# Designing a minibinder for an RNA-binding S4 domain-containing protein

The target is an RNA-binding S4 domain-containing protein from Lachnospiraceae.

Target sequence: MRLDKYLSDMGIASRSDLKKDIRKGLVFVNGEMIRDASFTVNSDSRILYKGEEITYEEYSYYMMNKPVGVLSSTEDRKQKTVLDLFSECHRKDLFPVGRLDKDAEGLLLIMNDGKLAHTLLSPKNHIEKKYYVEIPACLEDKDLEPLRKGIQYDTDLVAEPAQVQLLSANPDKSAVEIIITEGKFHQIKKMFLALSENYVVTKLKRISMGNISLDENLSPGQYRKLSPEEIEGLKKSMLKSEAGV

Starting binder sequence: HKYKLNDAEIRRLMYILYDLDREIDGYESKLYKHRGTMSDAERAKYQRLAAILRAQYDAVLAILDAQ

Backbone model:
Amino acid sequence: MRLDKYLSDMGIASRSDLKKDIRKGLVFVNGEMIRDASFTVNSDSRILYKGEEITYEEYSYYMMNKPVGVLSSTEDRKQKTVLDLFSECHRKDLFPVGRLDKDAEGLLLIMNDGKLAHTLLSPKNHIEKKYYVEIPACLEDKDLEPLRKGIQYDTDLVAEPAQVQLLSANPDKSAVEIIITEGKFHQIKKMFLALSENYVVTKLKRISMGNISLDENLSPGQYRKLSPEEIEGLKKSMLKSEAGV
Amino acid sequence: HKYKLNDAEIRRLMYILYDLDREIDGYESKLYKHRGTMSDAERAKYQRLAAILRAQYDAVLAILDAQ
Repeated sequence: MRLDKYLSDMGIASRSDLKKDIRKGLVFVNGEMIRDASFTVNSDSRILYKGEEITYEEYSYYMMNKPVGVLSSTEDRKQKTVLDLFSECHRKDLFPVGRLDKDAEGLLLIMNDGKLAHTLLSPKNHIEKKYYVEIPACLEDKDLEPLRKGIQYDTDLVAEPAQVQLLSANPDKSAVEIIITEGKFHQIKKMFLALSENYVVTKLKRISMGNISLDENLSPGQYRKLSPEEIEGLKKSMLKSEAGV
Repeated sequence: HKYKLNDAEIRRLMYILYDLDREIDGYESKLYKHRGTMSDAERAKYQRLAAILRAQYDAVLAILDAQ
């Protein structure tokens, strides 16, 4: 593989800028300064760019604590997207998985692994997604029972039984934790409206997806790579689900 | 003979899913935010548009499921 393509694929900088930096002597391959952008490298090559070691990764996997008001899309000319928050990564092949509404927040997975992303999105795989929800009403636990049994939330749409826990209830606000295995558009918001026209969701935060929990150390807008254990757990969880049925 | 999508083609279909997802979310958000003030005609229009886009979304997802 060409040195400039290797570095460009990693999202380090534009291919044009990389050619300039290589010519300037800012790149070392196996301890030697390389000024030839077409120099051949492979996965075993030790590459330093501006003093930082670069390891080739065909697939990259991230989690973000998505803030409210940011689009879960790859780009938009008028509005800030989750990929605009990736200030230190210039990869062009990343996309969000399990999209969150603009006004929702919390765990968002971002990757370029299309097969894993499709597995996580497909309803047939029943990947569990846990949400924290706030409602501007004083709920009792019994009010949530239709969600546990499976509520009709839209014309011809009946939710599967959901795991639901009342976390707190005050006269002006209640908090609920809910686990669903589906991902129809606005499903949680519609499920609560089906209970009562007054149960308007005011906060919706995804706190886990599959075996991945939102890292408590991530502030809104922050992101990190998934660990090898997190990645392997997602792949194993999918395989166990397919084999079980 | 069977045609199997390569990684770039799978990613392209994922981008199509996210473009559809964004449009559907736009209509669903209007239906949610304006549910108390929206006319029956506007509601039916947005519901119809969202349903068409959901059908397209499901068709793309079915292509991916066949891989």

All structures and effects on binding described here are computed predictions, not laboratory measurements.

## The helix ends

The first variant of the binder is Y32E+D65Q. In the starting design, our reference, Tyr32 on helix 1 lies against target Lys189, Leu193 and Val200 and hydrogen-bonds to the Val201 backbone. Asp65 on helix 2 hydrogen-bonds to target His118 and Ser122 and touches Lys124. The variant ranks far lower. No reliable bound arrangement emerges, so we cannot inspect the new contacts or tell which swap is responsible.

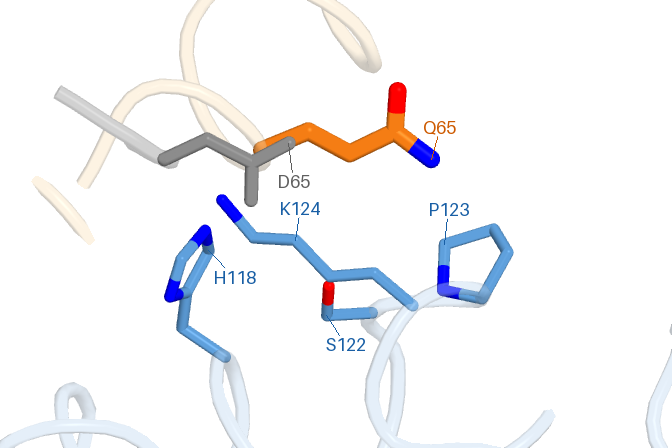
D65Q near target His118, Ser122 and Lys124, with the old side chain in gray, the new one in orange and target residues in blue. In every panel, a dashed line is a polar contact in that particular model; the text follows the consensus of the predictions, so the two can differ.

## Helix 1 along target Phe95 and Pro96

R11W replaces an arginine that rests on target Phe95 and Asn112. Predicted binding is about the same, and the reference stays. Tryptophan keeps both partners and hydrogen-bonds to the target Asp93 backbone, while binder Tyr15 loses its own bond there. The gain and loss may cancel.

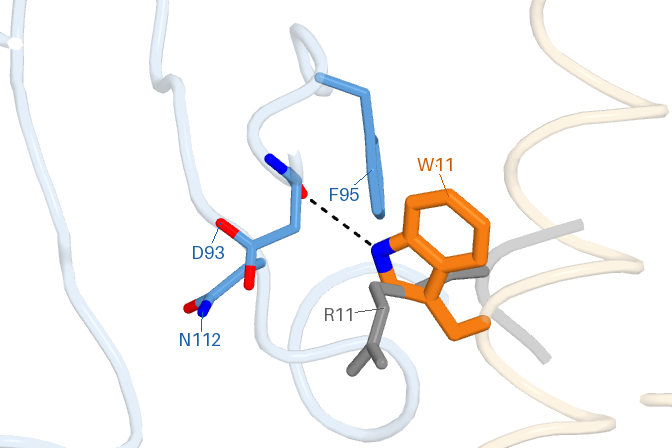
R11W beside target Asp93, Phe95 and Asn112.

Next comes Y15L+Y18M+I24Y+Y32N. Tyr15 touches target Thr74, Phe95 and the Asp93 backbone; Tyr18 covers Phe95 and Pro96, hydrogen-bonding to the latter's backbone. Ile24 meets target Phe185, and Tyr32 occupies the Leu193 patch. The set is predicted to be tolerated, without displacing the reference. Leu15 retains Phe95 and Met18 both packing partners, but Tyr24 has no consistent contact and Asn32 only grazes target Lys190. Something favorable may be offsetting these losses.

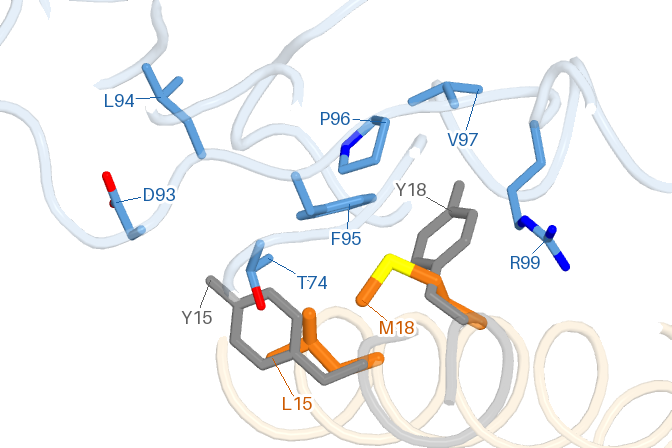
Y18M and Y15L near target Thr74, Asp93, Phe95 and Pro96.

Y18M alone again removes the tyrosine from target Phe95 and Pro96. This variant ranks better and becomes the reference. Methionine packs against both residues without the backbone hydrogen bond, so that bond is evidently dispensable. A slimmer nonpolar side chain probably fits here more comfortably than an aromatic ring.

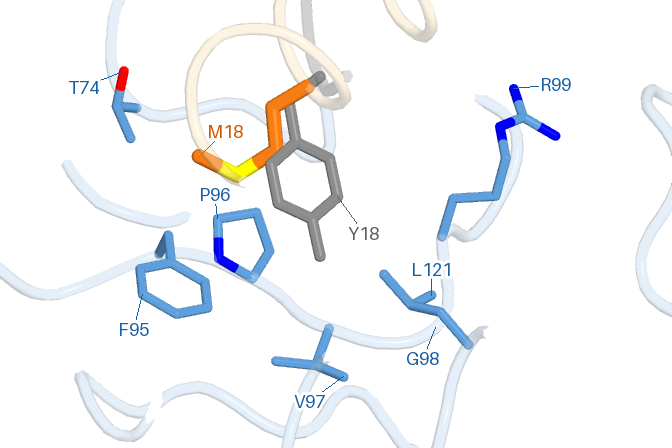
Y18M beside target Phe95 and Pro96.

## The loops and the middle of helix 1

R35W changes a loop arginine lying against target Leu193 and Val200. Predicted binding is weaker, so the swap is dropped. Tryptophan finds no lasting partner, although the patch is hydrophobic. Arginine's long, flexible chain may reach a surface that the rigid ring cannot.

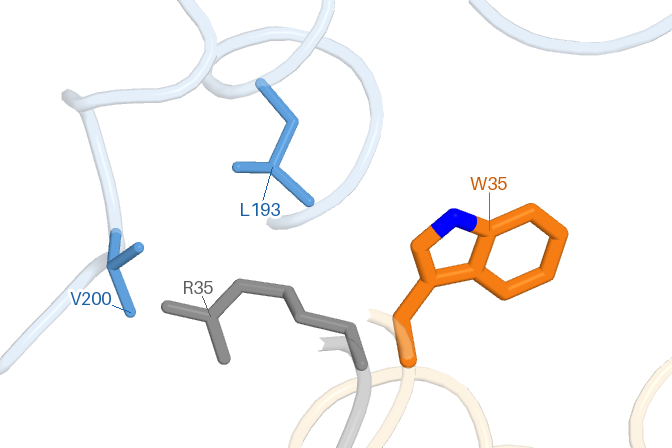
R35W with target Leu193 and Val200.

R22E reverses the charge of a residue that touches target Leu71 and forms a salt bridge with Asp76. The ranking hardly moves, and Arg22 is kept. Glutamate loses the bridge and just brushes Leu71. The ion pair apparently contributes little, as is common when water competes for both charges.

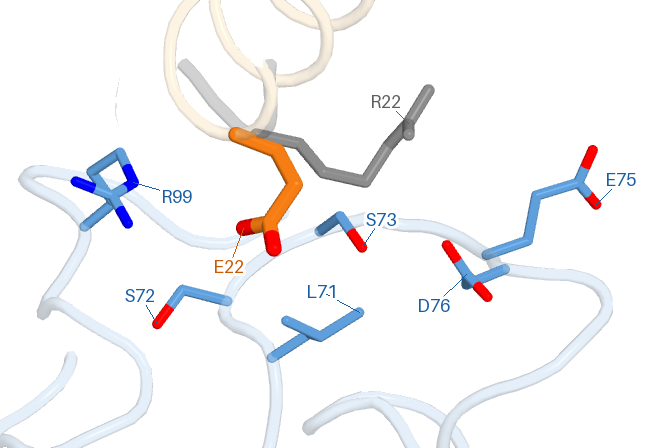
R22E near target Leu71 and Asp76.

In M18V+D21N, the methionine on target Phe95 and Pro96 is replaced, along with an aspartate that touches Phe185 and is salt-bridged to Arg99. The pair is predicted to be advantageous and gives us a new reference. Val18 contacts target Ser73 and Pro96, Asn21 keeps both neighbors without the bridge, and binder Met14 gains target Gly114. A compact residue at 18 may let the helix settle closer, though neither swap can be credited separately.

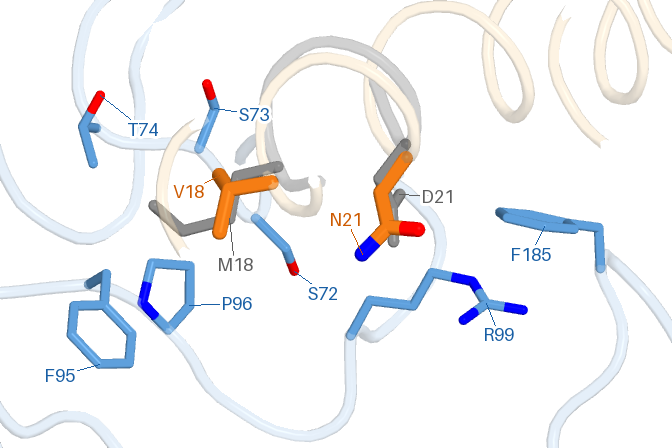
M18V and D21N among target Ser73, Phe95, Pro96, Arg99 and Phe185.

Y3R alters a loop residue near the binder's N terminus that has no regular contact with the target. The variant ranks level with the reference and is not adopted. Arginine finds no partner either, consistent with a position outside the interface.

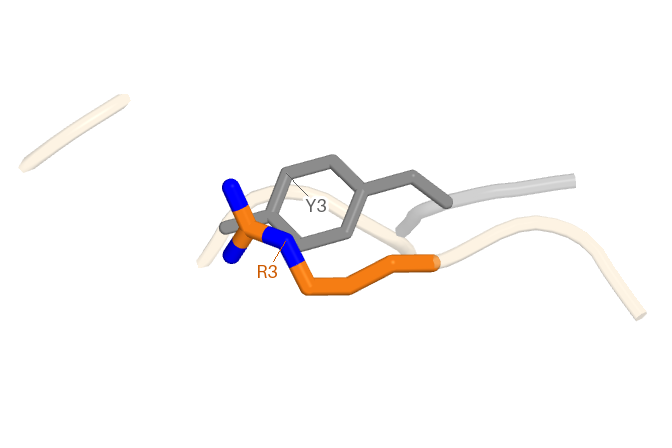
Y3R, with no target residue close enough to be drawn.

## The face of helix 1 and its surroundings

Y15K+R22M+R35Q+L64F spans both helices. In the reference, Tyr15 packs against target Thr74, Asp93 and Phe95 and hydrogen-bonds to the Lys92 and Asp93 backbones. Arg22 meets target Ser73, Glu75 and Asp76, Arg35 meets Leu193 and Val200, and Leu64 meets His118. Predicted binding is much weaker, and the set is discarded.

Lys15 has only a hydrogen bond to target Thr74. Met22 touches Leu71 and Ser73, Gln35 keeps Leu193, and Phe64 stays on His118, while binder Ile10 and Met14 lose some packing. Position 15 is a plausible culprit: the leucine tolerated earlier still covered target Phe95, whereas lysine does not.

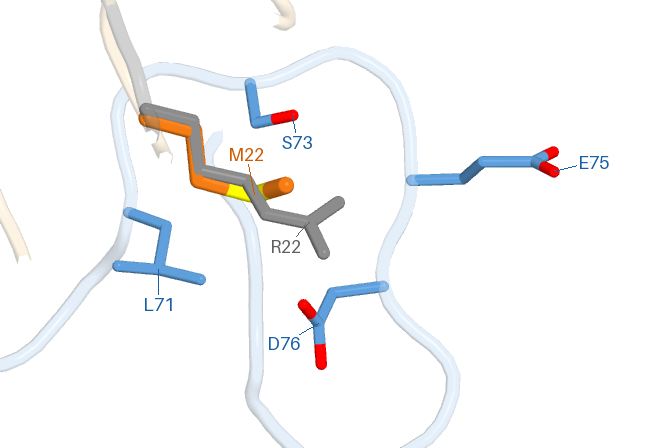
R22M near target Leu71, Ser73, Glu75 and Asp76.

D19E+K45Y changes an aspartate that grazes target Ser73 and a helix 2 lysine with no stable target contact. Both swaps together are predicted to be neutral, so the reference stands. Glu19 still only skims Ser73 and Tyr45 engages nothing, leaving the interface essentially as it was.

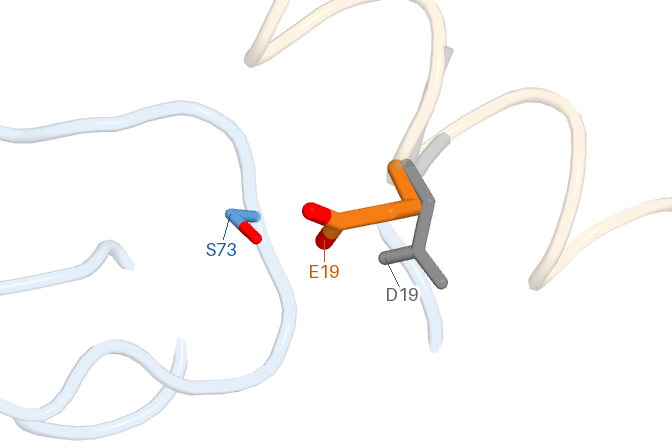
D19E beside target Ser73.

K2H replaces a lysine in the N-terminal loop that makes no persistent contact. It ranks about equally and is not carried forward. Histidine also stays clear of the target, again suggesting that this end of the binder matters little.

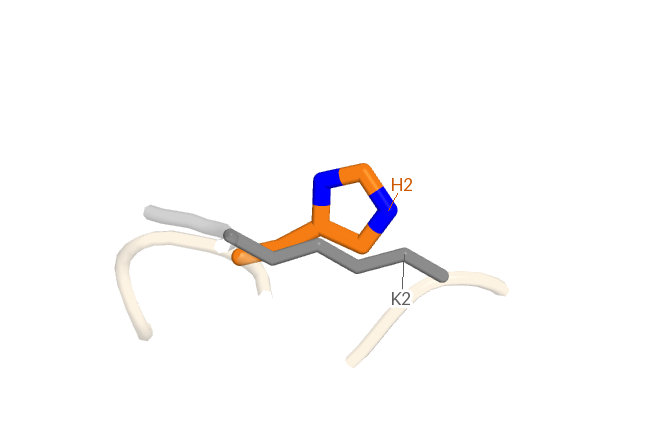
K2H, with no target residue near enough to appear.

V18L+D25K enlarges the valine on target Ser73 and Pro96 and reverses the charge of an aspartate close to target Asp101. The variant ranks far worse and is set aside. The prediction gives no dependable placement for the binder. Relieving the apparent repulsion with Asp101 is thus no guarantee of improvement; lysine may conflict with nearby target Arg99, or leucine may fit poorly.

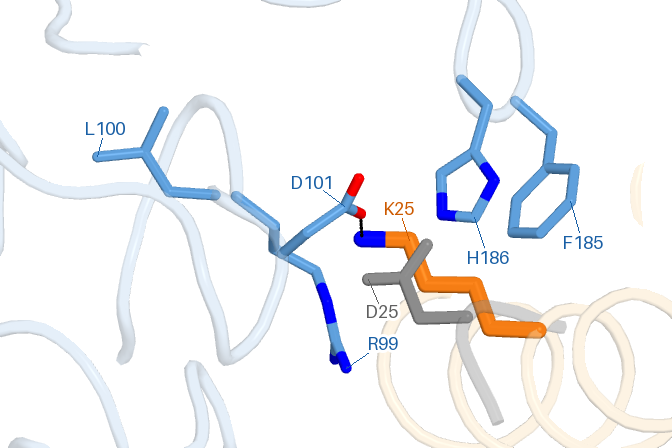
D25K among target Arg99, Asp101, Phe185 and His186.

L17K+D19E changes two marginal contacts, Leu17 with target Leu121 and Asp19 with target Ser73. The result ranks lower, leaving the reference in place. Glu19 now hydrogen-bonds to target Ser73 and Thr74, while Lys17 only skims His118 and Leu121. Since D19E appeared harmless earlier, suspicion falls on the lysine, which puts a charge beside a hydrophobic side chain.

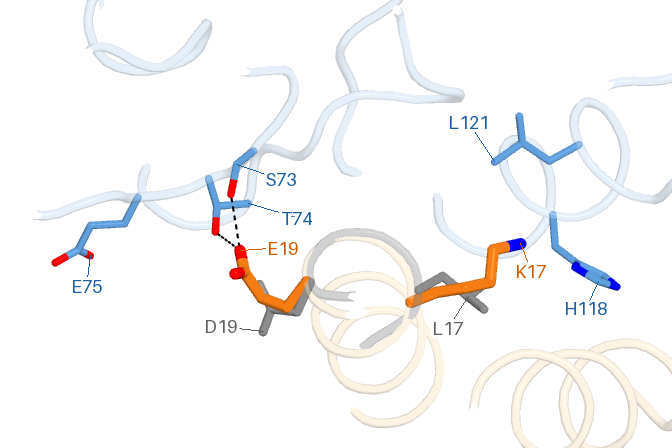
D19E and L17K with target Ser73, Thr74, His118 and Leu121.

In R11H+M14Y, the outgoing arginine touches target Asp93, Phe95 and the Asn112 backbone, and the methionine nestles among Phe95, Gly114, Ala117 and His118. The pair is predicted to be severely damaging and is dropped. His11 keeps similar partners. Tyr14 retains Phe95 and Ala117 but trades Gly114 and His118 for Leu121 and a hydrogen bond to the Pro96 backbone. The contacts alone do not explain so large a fall. Because position 11 accepted tryptophan, a poorly fitting ring at 14 seems the likelier cause.

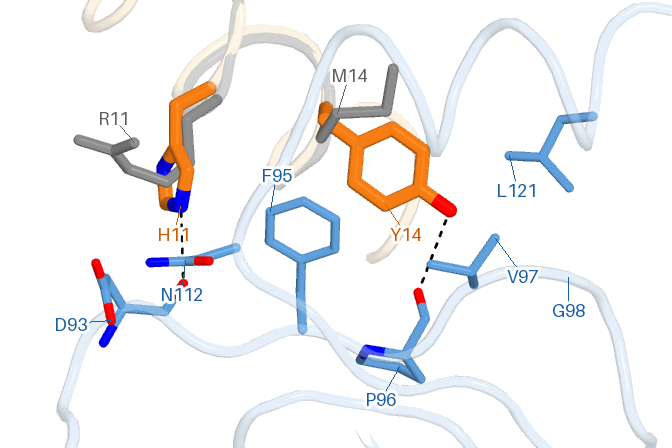
M14Y and R11H near target Asp93, Phe95, Pro96, Asn112 and Leu121.

## Both helices, around target His118 and His186

Now consider L17M+K33H+R54I+L61M. Leu17 grazes target Leu121, Lys33 has no settled partner, Arg54 rests on target Phe185 near the like-charged Lys190, and Leu61 lightly touches target His118 and Pro123. Predicted binding is stronger, and the reference takes on all four swaps.

Met17 remains marginal, but His33 hydrogen-bonds to target Asp103. Ile54 keeps Phe185 without the charge repulsion, and Met61 lies along target Leu121, Ser122 and Pro123. Each of these last three changes could help, but their shares are unknown.

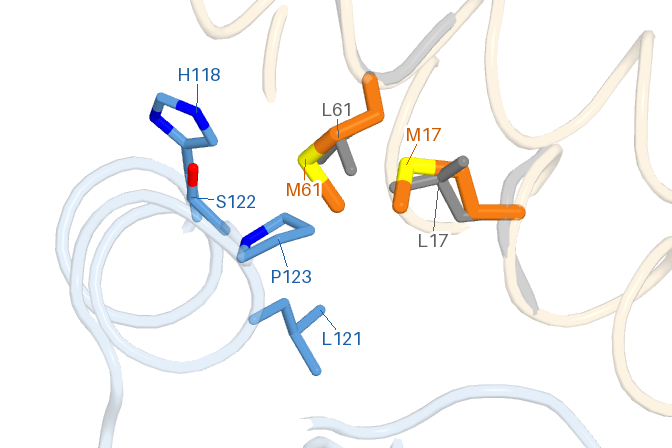
L61M and L17M beside target His118, Leu121, Ser122 and Pro123.

D25T+Y32R replaces an aspartate that sits against target Asp101 and hydrogen-bonds to His186 and the Lys102 backbone, plus the tyrosine on target Lys189, Leu193 and Val200. This variant ranks worse and is not kept. Thr25 merely brushes target Leu71 and Phe185, and Arg32 leaves its patch for a hydrogen bond to His186. The links from binder Glu28 to target Lys190 and from binder His33 to target Asp103 also vanish, suggesting that this whole end loosens.

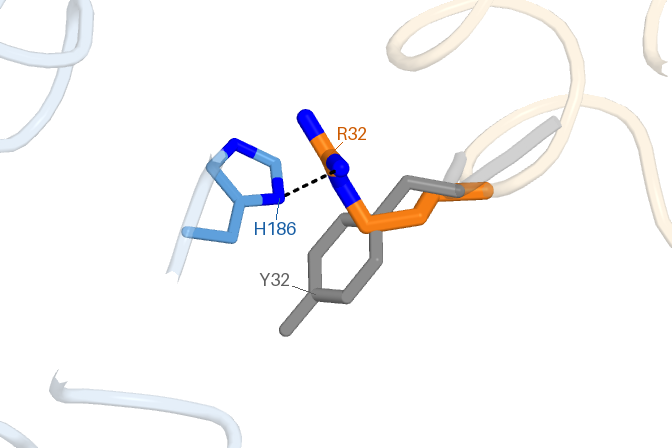
Y32R near target His186, with the old binder overlaid on the new pose.

Y15F+V18R+N21M+D25K runs along helix 1. Tyr15 hydrogen-bonds to the target backbone at Lys92 and Asp93, Val18 touches Ser73 and Pro96, Asn21 touches Arg99 and Phe185, and Asp25 bonds to Lys102 and His186. The variant ranks much lower, and the reference holds.

The binder shifts on the target. Phe15, lacking a hydroxyl, loses its hydrogen bonds; Arg18 reaches target Leu83, Met21 leaves Phe185, and Lys25 moves to Leu71 and Leu100. Binder Tyr32 loses target Lys189 and Leu193. The longer side chains may push the helix out of place, and new contacts from helix 2 to target Arg99 apparently cannot compensate.

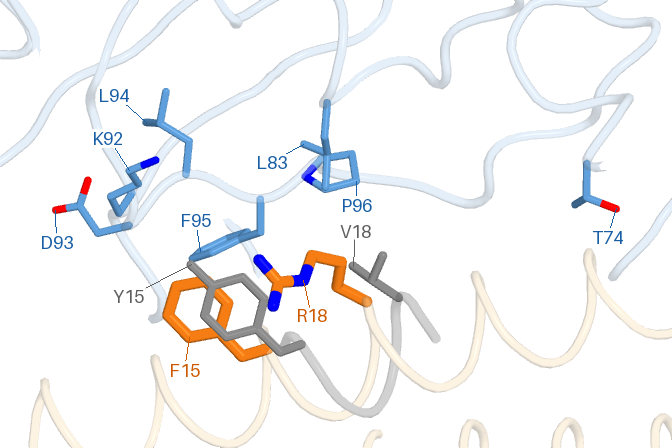
Y15F and V18R near target Leu83, Asp93, Phe95 and Pro96.

In D7E+I24L+E28V+L64D, Asp7 starts out hydrogen-bonded to target Tyr59, near Glu58, and Ile24 rests on Phe185. Glu28 touches target His186 and pairs with Lys190, while Leu64 lies on His118. Predicted binding is far weaker, so these swaps are left out. Glu7 and Leu24 keep their main partners, but Val28 loses the salt bridge and Asp64 leaves His118. Binder Asp25 and Asp65 also lose their hydrogen bonds to target His186 and His118, respectively. Disruption around both histidines probably accounts for the fall.

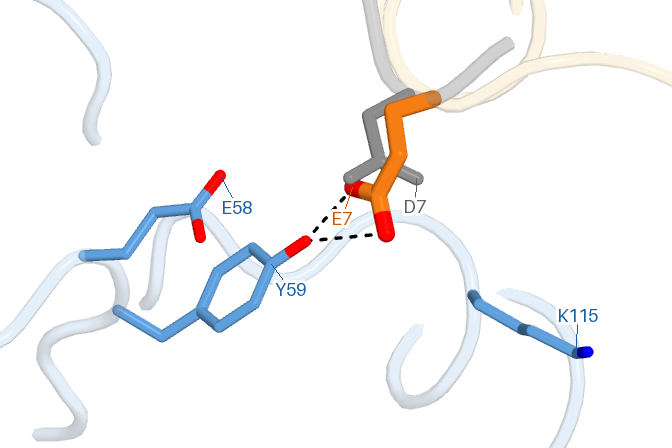
D7E near target Glu58, Tyr59 and Lys115.

## What the target asks of a binder

The best design carries L17M+Y18V+D21N+K33H+R54I+L61M. It ranks far higher than the start, and its interface is predicted with confidence.

Final binder sequence: HKYKLNDAEIRRLMYIMVDLNREIDGYESKLYHHRGTMSDAERAKYQRLAAILIAQYDAVMAILDAQ

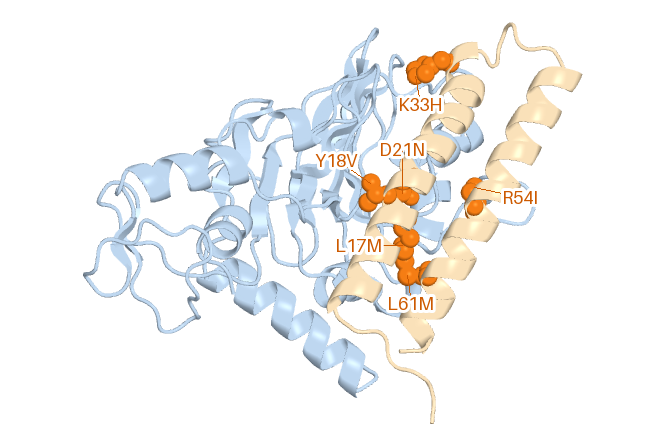
The final complex, with the target in pale blue, the binder in pale orange and side chains that differ from the start as orange spheres.

The predictions favor nonpolar packing along target Phe95 and Pro96: flexible methionine at binder position 14, tyrosine or perhaps another hydrophobic residue at 15, and valine or methionine at 18. Around target Phe185 they favor uncharged side chains, namely binder Asn21, Ile24, Ile54 and Tyr57. Binder Met61 and Leu64 cover the target surface from His118 to Pro123.

Polar contacts complete the predicted interface. Binder Asp25 and Glu28 engage target His186 and Lys190, His33 reaches target Asp103, and Asp65 bonds to target His118 and Ser122. Binder Tyr32 and Arg35 suit the hydrophobic patch at target Leu193 and Val200. Positions 2, 3, 11, 19, 22 and 45 appear more forgiving.

The predictions argue against tryptophan at binder position 35. More tentatively, since these swaps came only in combinations, they disfavor tyrosine at 14, replacing Asp25 or Glu28, and introducing charge at 15, 17, 18, 32 or 64. Throughout, they seem to reward side chains that fit the surface more than an extra hydrogen bond or salt bridge.